# Side-chain swaps in a nanobody directed at Yersinia pestis MsrB

The target was the peptide methionine sulfoxide reductase MsrB from Yersinia pestis.

Target sequence: MAKELNPTENIEKLSDIQRYVTQERGTEAPFTGKLLHNKRDGVYQCLCCHQPLFISESKFDSGCGWPSFYQPIDADSIRYIDDYSHNMHRIEIRCGNCDAHLGHVFPDGPQPTGERYCINSASLNFVDDQNGEQTAG

Starting nanobody, numbered sequentially along the chain: QWQLVESGGGLVQAGGSLRLSCTASGFTFIIDAMGWYRQTAGNEREWVAAILRDGGTLYADSVKGRFTISRDNAKNTVYLQMNSLKPEDTAVYYCAADVADSSGTPLQIPYWGQGTPVTVSS

Co-folded model of the target and the binder:
Amino acid sequence: MAKELNPTENIEKLSDIQRYVTQERGTEAPFTGKLLHNKRDGVYQCLCCHQPLFISESKFDSGCGWPSFYQPIDADSIRYIDDYSHNMHRIEIRCGNCDAHLGHVFPDGPQPTGERYCINSASLNFVDDQNGEQTAG
Amino acid sequence: QWQLVESGGGLVQAGGSLRLSCTASGFTFIIDAMGWYRQTAGNEREWVAAILRDGGTLYADSVKGRFTISRDNAKNTVYLQMNSLKPEDTAVYYCAADVADSSGTPLQIPYWGQGTPVTVSS
Repeated sequence: MAKELNPTENIEKLSDIQRYVTQERGTEAPFTGKLLHNKRDGVYQCLCCHQPLFISESKFDSGCGWPSFYQPIDADSIRYIDDYSHNMHRIEIRCGNCDAHLGHVFPDGPQPTGERYCINSASLNFVDDQNGEQTAG
Repeated sequence: QWQLVESGGGLVQAGGSLRLSCTASGFTFIIDAMGWYRQTAGNEREWVAAILRDGGTLYADSVKGRFTISRDNAKNTVYLQMNSLKPEDTAVYYCAADVADSSGTPLQIPYWGQGTPVTVSS
């Protein structure tokens, strides 16, 4: 688990794309995220506050060009917001601790949940289970 | 109505080549990227290659140097040239497309083709 849940220091270090995604509700271009093809075992944290959000065991290849998970670590770590734009119902997800924008969840995912959490790599910080190495998305 | 139509799969000897194609039609959104995925029985679908709107290409390590993705924008068609095929490349190959709205904002919604089977015999 990351030691920091204070987002102030991490927000000051954000790259332009990380700020656009997490602070401005932006979406990174598909297939551009550093963590998209990450296969290492570990924990995906909120980039801004390091709250644990997803684990590697729930990550799958979704075809959408963004990191995808079929469930969060804990439903309480995620905040869900209805979005009816484009004549479709989308559900935006944000970090439940610091409200950073993460992405969207869709009902087209695999078993066991049937859900696809489609997450911007630029909203995540990955912590490797083997050596604790951190990779910002 | 939107469609992604794959073709070009089949049976080929190890060391041989195949060319897959995927034609997109009927989309009302901008196609932001297209890619190829493959799936073997009992396993998760695996990413193979992608081509971005700007023409950039990306490949999984297992296929680098053997597979080439390309696009004909006039026909909304993406190709996967598969050379030096190995029995391990045997899978159903799926085309996928990511879309964006008219302003270029990605929607995080993939569209999938039906798949085209490829068998590489040893």

All structures and binding outcomes described here were computed rather than measured.

## CDR3 and its neighbours around target Cys64 and Trp66

With D98T in place, the binder was predicted to roughly match the starting design, which remained the incumbent. In the binder's CDR3 loop, Asp98 had rested against target Pro30, Cys64 and Trp66, and threonine kept the latter two. Binder Trp112 gained a hydrogen bond to the backbone of target Ser62, while binder Asp101 left target His86. The negative charge at position 98 seemed dispensable.

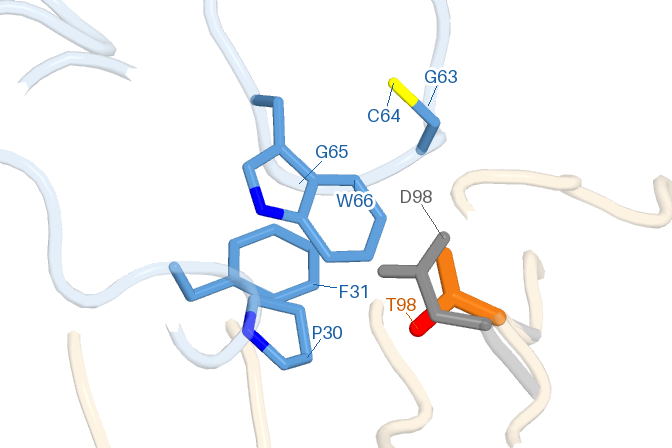
D98T near Pro30, Cys64 and Trp66, with the old side chain gray, the new one orange and target residues blue. Here and below, any dashes link polar atoms that lie close in one sampled model; the text counts only contacts that most of the models share.

Once Q108R was introduced, the predicted interaction weakened sharply. Gln108 in CDR3 had sat among target Thr27, Trp66, Phe106 and Cys118, hydrogen-bonding to His104, Arg116 and the Cys118 backbone. The arginine candidate could not be placed reliably and was dropped. In this arrangement of the loop, the site may have had no room for a longer, charged side chain.

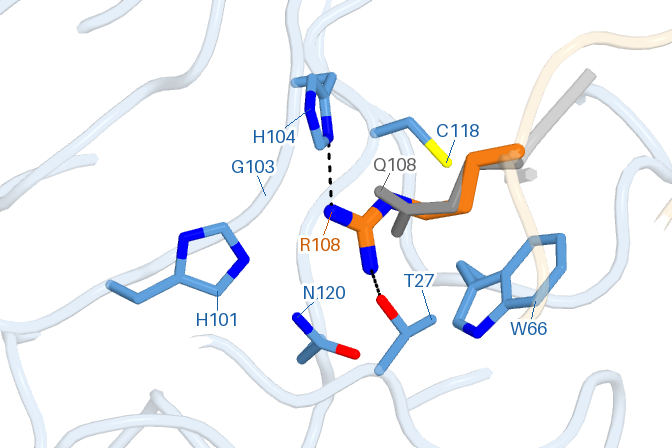
Q108R with target Thr27, Trp66, His104 and Cys118.

For A33M, D98M and P110Y together, the computed call was no difference, and the incumbent stayed. Met33 in CDR1 kept target Phe31 but traded Pro30 for Cys64. In CDR3, Met98 retained target Cys64 and Trp66, while Tyr110 hydrogen-bonded to the backbone of target Gly63 and Cys64, where proline had only packed. The binder also shifted, and its Trp47 lost target Phe31, so gains and losses may have cancelled.

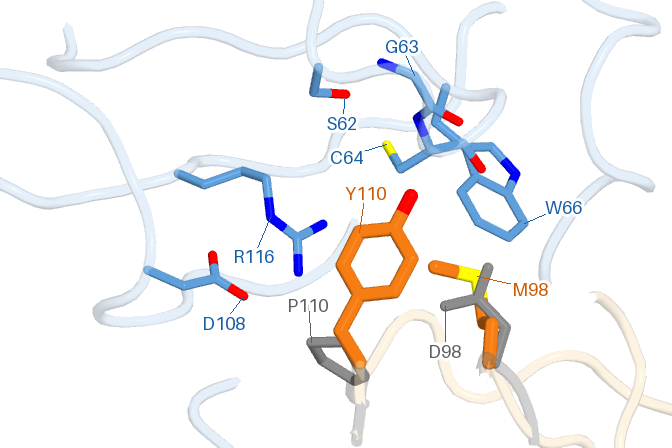
P110Y and D98M near target Gly63, Cys64 and Trp66, with the old binder laid onto the new pose.

Carrying L58Y, D98T, L107I and I109G, the next candidate was predicted to outbind the incumbent and replaced it. Thr98 kept aspartate's partners and added a hydrogen bond to the backbone of target Cys64. Ile107 met target Met88, whereas leucine had engaged His86 and Arg90. Gly109 gave up packing against target Met88 and Phe106 for backbone hydrogen bonds to Asp108 and Arg116. Tyr58 in CDR2 only grazed target Phe31, leucine's former partner.

Elsewhere, binder Asp101 gained a salt bridge to target Arg90, and binder Gln108 left target Thr27 and Trp66. CDR3 appeared to have rearranged, but no single swap could be credited.

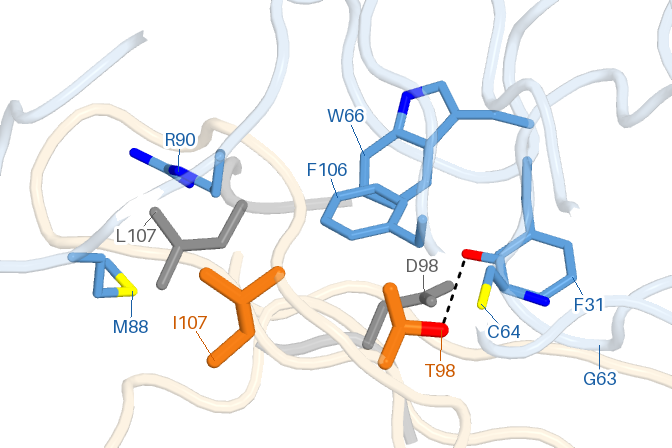
D98T and L107I with target Cys64, Trp66, Met88 and Arg90.

## Contacts around target His86, Met88 and Asp108

Once R53S, A100L, I107L and Q108F were introduced, modelled binding weakened greatly, and the swaps were discarded. Position 53 in CDR2 had no lasting contact before or after. Leu100 newly reached target Pro30 and Trp66, Leu107 stayed on target Met88, and Phe108 moved there from target Asp108. Binder Asp32 and Leu52 lost target Pro30 and Phe31, respectively, suggesting that the added hydrophobic contacts came at the expense of existing ones.

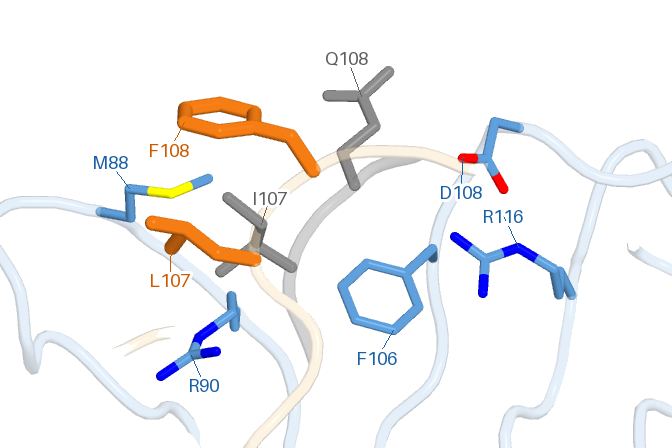
I107L and Q108F with target Met88, Phe106 and Asp108.

The prediction for T98E, S102D, I107L and Q108F was far worse than for the incumbent. Glu98 hydrogen-bonded to the backbone of target Cys64 and Gly65 but lacked threonine's contacts with Pro30 and Trp66. Asp102 lost serine's hydrogen bond to target His86. Leu107 added target Arg90, and Phe108 added target Pro107. These last two swaps had also appeared in the preceding candidate, which cast suspicion on them without isolating either.

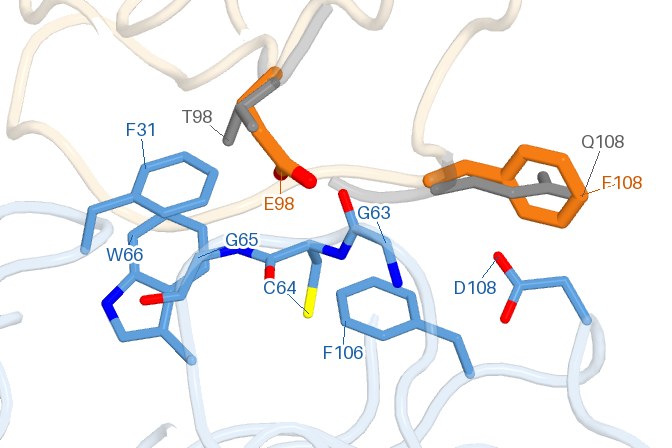
T98E and Q108F with target Cys64, Gly65, Trp66 and Asp108.

With S103D in place, the binder was expected to outbind the incumbent, and the swap was carried forward. Ser103 in CDR3 had only brushed target His86, whereas aspartate formed a hydrogen bond with it. Binder Asp101 and Ser102 lost their own bonds to that histidine. A carboxylate readily accepts a hydrogen bond from an imidazole NH, and position 103 may have offered the better geometry.

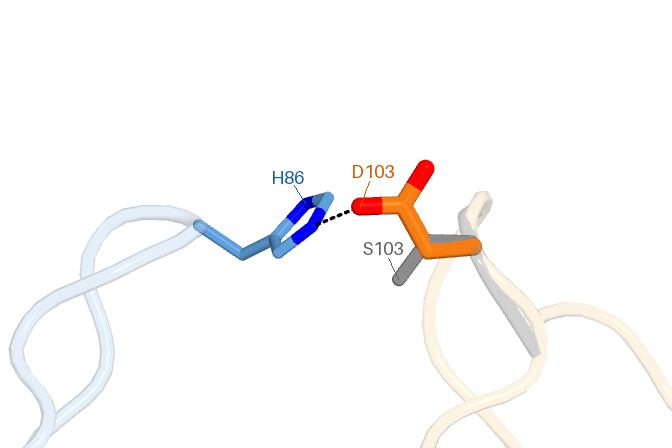
S103D beside target His86.

When Q108R was introduced into this new incumbent, the predicted interaction persisted essentially unaltered, and the swap was not kept. Binder Gln108 now lay against target Pro107 and Asp108, and arginine retained both while adding Phe106. The contrast with the starting design probably arose because residue 108 had left its enclosed site beside target Trp66.

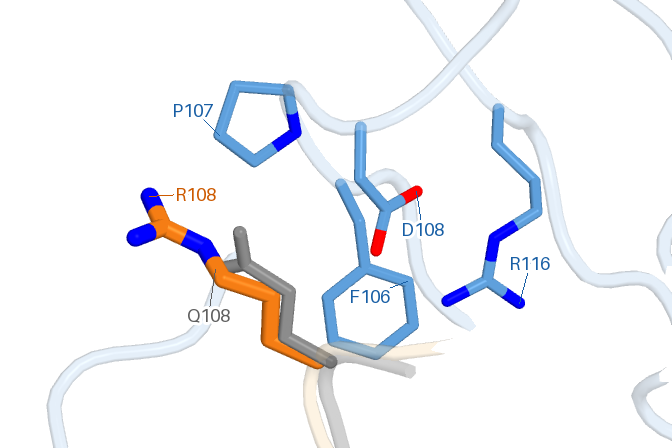
Q108R with target Phe106, Pro107, Asp108 and Arg116.

## CDR1, CDR2 and CDR3 near target Phe31 and Thr27

For A50M, D103Q, G104M and Q108N, the computed call was far worse, and the incumbent stood. Ala50 in CDR2 had touched target Phe31, and binder Gly104 had skimmed target Thr27 and Trp66. Binder Asp103 had bonded to target His86, while binder Gln108 had met target Pro107 and Asp108. No dependable complex emerged for the candidate, so crowding by the methionines remained only a plausible explanation.

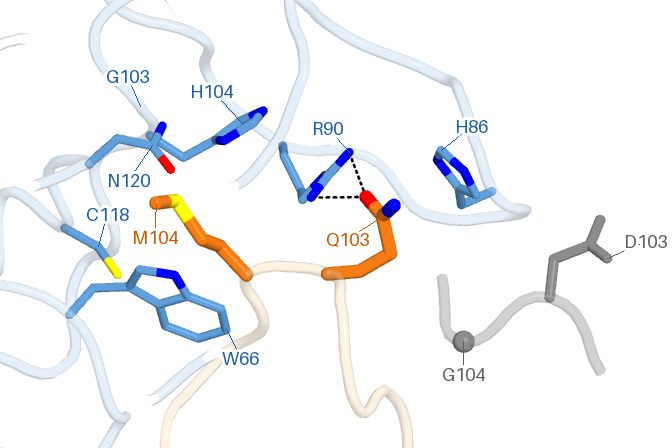
G104M and D103Q near target Trp66, His86 and Arg90, with the old binder laid onto the new pose.

With A33V alone, the binder was predicted to underperform the incumbent by a wide margin. Ala33 in CDR1 had rested on target Phe31, and the valine candidate had no trustworthy placement. Size alone was an unlikely cause, since methionine had been tolerated here, albeit with other swaps and a shifted pose. Valine's branching next to the backbone may have been harder to accommodate than a flexible chain.

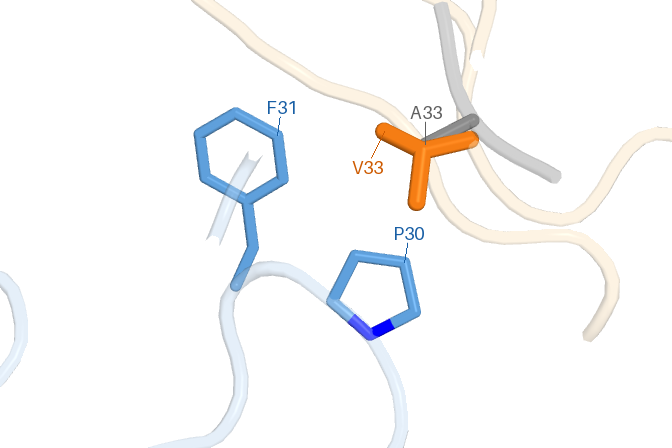
A33V beside target Pro30 and Phe31.

## CDR3 along target Thr27, Asp108 and Arg116

Once T105S, Q108R and G109E were introduced, the predicted interaction strengthened, and this candidate became the incumbent. Ser105 hydrogen-bonded to target Thr27, whereas threonine had leaned on Arg90. Arg108 exchanged packing against target Pro107 and Asp108 for a backbone hydrogen bond to Arg116. Glu109 lost glycine's bond to target Arg116 but kept the one to Asp108, despite bringing like charges close together. Q108R alone had made no difference, so the gain presumably required at least one of its companions.

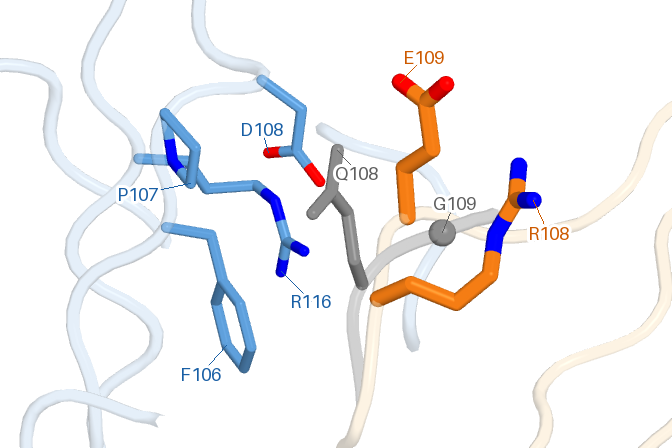
Q108R and G109E with target Pro107, Asp108 and Arg116.

G104L drew a prediction of far worse binding and was set aside. Glycine had made only glancing contact with target Thr27 and Trp66, while leucine settled against Ala29. Binder Asp32 lost target Pro30, binder Thr98 lost its packing against target Cys64, and binder Arg108 lost its bond to target Arg116. Such scattered losses suggested that glycine's small size or backbone freedom helped seat the loop.

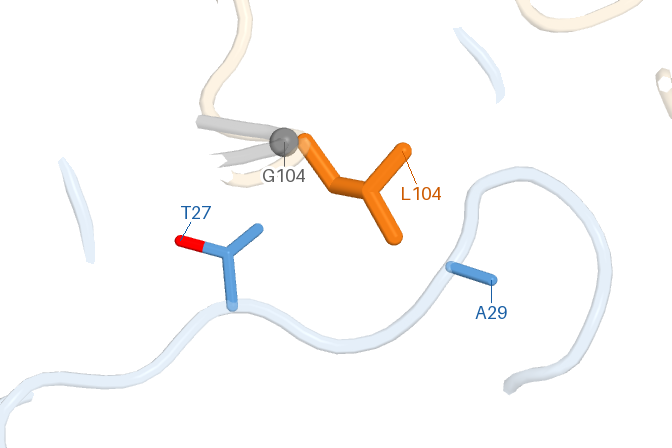
G104L beside target Thr27 and Ala29.

With R53S, S105T, R108M and E109R in place, the binder fell far below the incumbent in predicted binding. Position 53 still had no stable partner, Thr105 kept the bond to target Thr27, and Met108 and Arg109 preserved the backbone bonds to target Arg116 and Asp108. These contacts did not explain the decline, particularly as the like-charge pairing was gone. Losses in CDR2 may have mattered, since Leu52 left target Phe31 and Tyr58 left target Thr32.

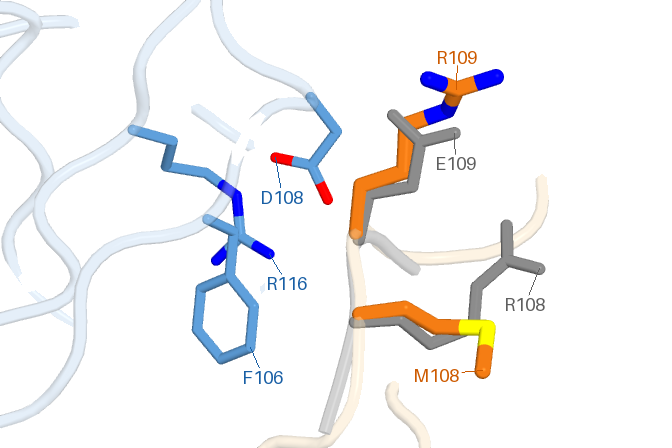
E109R and R108M with target Phe106, Asp108 and Arg116.

## The interface from target Pro30 to Cys118

After D32I, T98L, R108N and P110E were introduced, the computed interaction weakened severely, and the incumbent was retained. Asp32 in CDR1 had contacted target Pro30. In CDR3, Thr98 had engaged target Cys64 and Trp66, Arg108 had bonded to target Arg116, and Pro110 had lain on target Gly63 and Cys64. The new complex was too uncertain to show which disruption mattered.

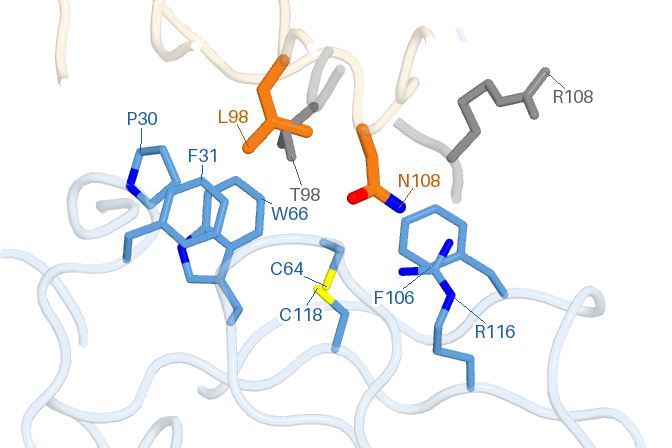
T98L and R108N with target Cys64, Trp66 and Arg116.

For V99P, S105T and E109G, the predicted call was no difference, so none was adopted. Binder position 99 made no persistent contact as either residue, and Thr105 kept the bond to target Thr27. Gly109 bonded through its backbone to target Asp108 and Arg116, taking over the latter from binder Arg108. Backbone bonds require no particular side chain, which may explain why both glycine and glutamate served here.

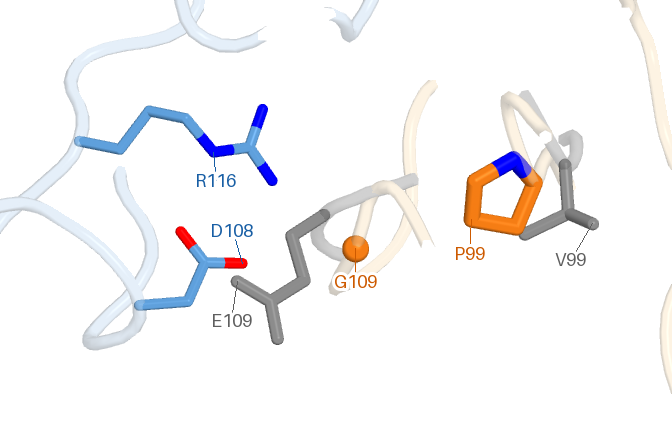
E109G and V99P with target Asp108 and Arg116.

With D54S, T98Q, D103S and S105T, the binder was expected to underperform the incumbent substantially. Position 54 in CDR2 had no consistent contact either way, and Thr105 still bonded to target Thr27. Gln98 stayed against target Cys64 and Trp66 but lost the bond to the Cys64 backbone, while Ser103 lost the bond to target His86. Binder Pro106 also left target Phe106 and Cys118, and binder Leu52 left target Phe31. Any of these losses could have contributed.

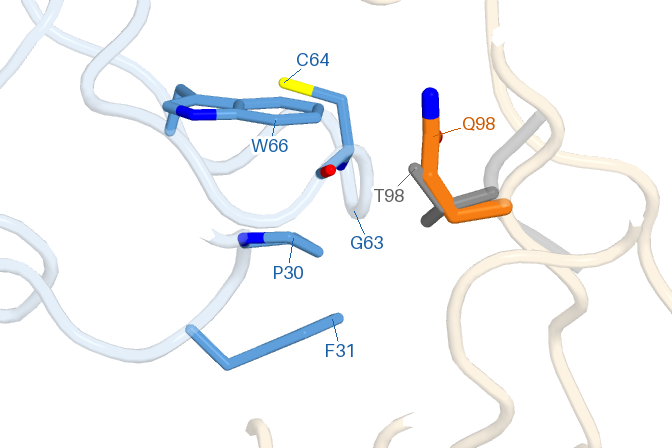
T98Q with target Pro30, Cys64 and Trp66.

Once T98W, D101N, G104W and P106Q were introduced, predicted binding weakened drastically, and no reliable placement was found. Binder Pro106 had nestled against target Trp66, Phe106 and Cys118, and binder Asp101 had formed a salt bridge with target Arg90 that neutral asparagine could not reproduce. Tryptophans replacing Thr98 and Gly104, both near target Trp66, may also have overfilled the site.

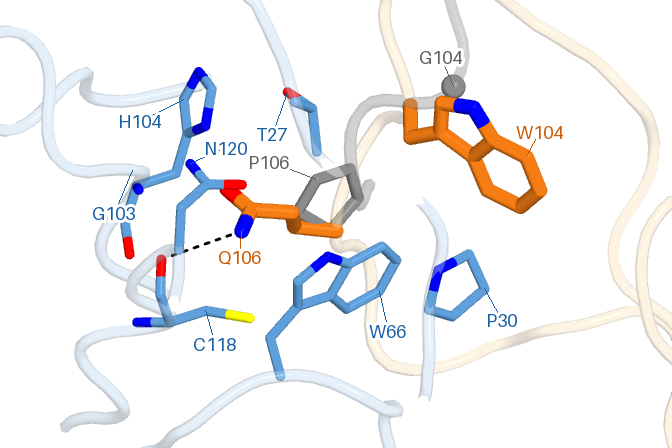
P106Q and G104W with target Thr27, Trp66, His104 and Cys118.

## The interface as a whole

The best design was the incumbent established by T105S, Q108R and G109E. It differed from the start by L58Y, D98T, S103D, T105S, L107I, Q108R and I109E, and it was predicted to bind far better, with a confidently modelled interface.

Final sequence: QWQLVESGGGLVQAGGSLRLSCTASGFTFIIDAMGWYRQTAGNEREWVAAILRDGGTYYADSVKGRFTISRDNAKNTVYLQMNSLKPEDTAVYYCAATVADSDGSPIREPYWGQGTPVTVSS

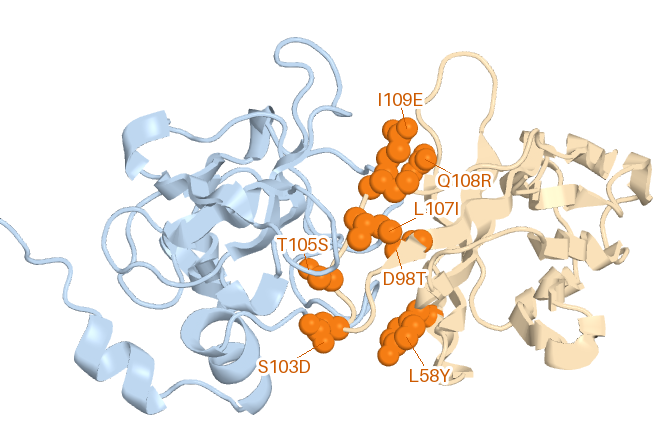
The whole final complex, with the target pale blue, the binder pale orange and side chains that differ from the start as orange spheres.

The predictions favored a binder that surrounded target Pro30 and Phe31 with nonpolar side chains, supplied by Ala33, Trp47, Ala50 and Leu52, and covered target Gly63 with Tyr37, Pro110 and Trp112. In CDR3, they favored a compact, polar threonine at 98 beside target Cys64, and proline at 106 against target Trp66, Phe106 and Cys118. Aspartates at 101 and 103 suited target Arg90 and His86, a small hydroxyl side chain at 105 suited target Thr27, and isoleucine at 107 suited target Met88. Binder positions 108 and 109 engaged target Arg116 and Asp108 mainly through backbone bonds, and their tolerance of swaps appeared to depend on the rest of the loop.

The clearest swaps to avoid in the rearranged interface were A33V and G104L, each strongly disfavored on its own. Phenylalanine at 108, serine at 53 or 54, and glutamate, glutamine, leucine or tryptophan at 98 also warranted caution, although they appeared only in combinations. Overall, the predictions favored keeping alanine at 33 and glycine at 104, and preserving well-placed polar contacts over adding hydrophobic bulk.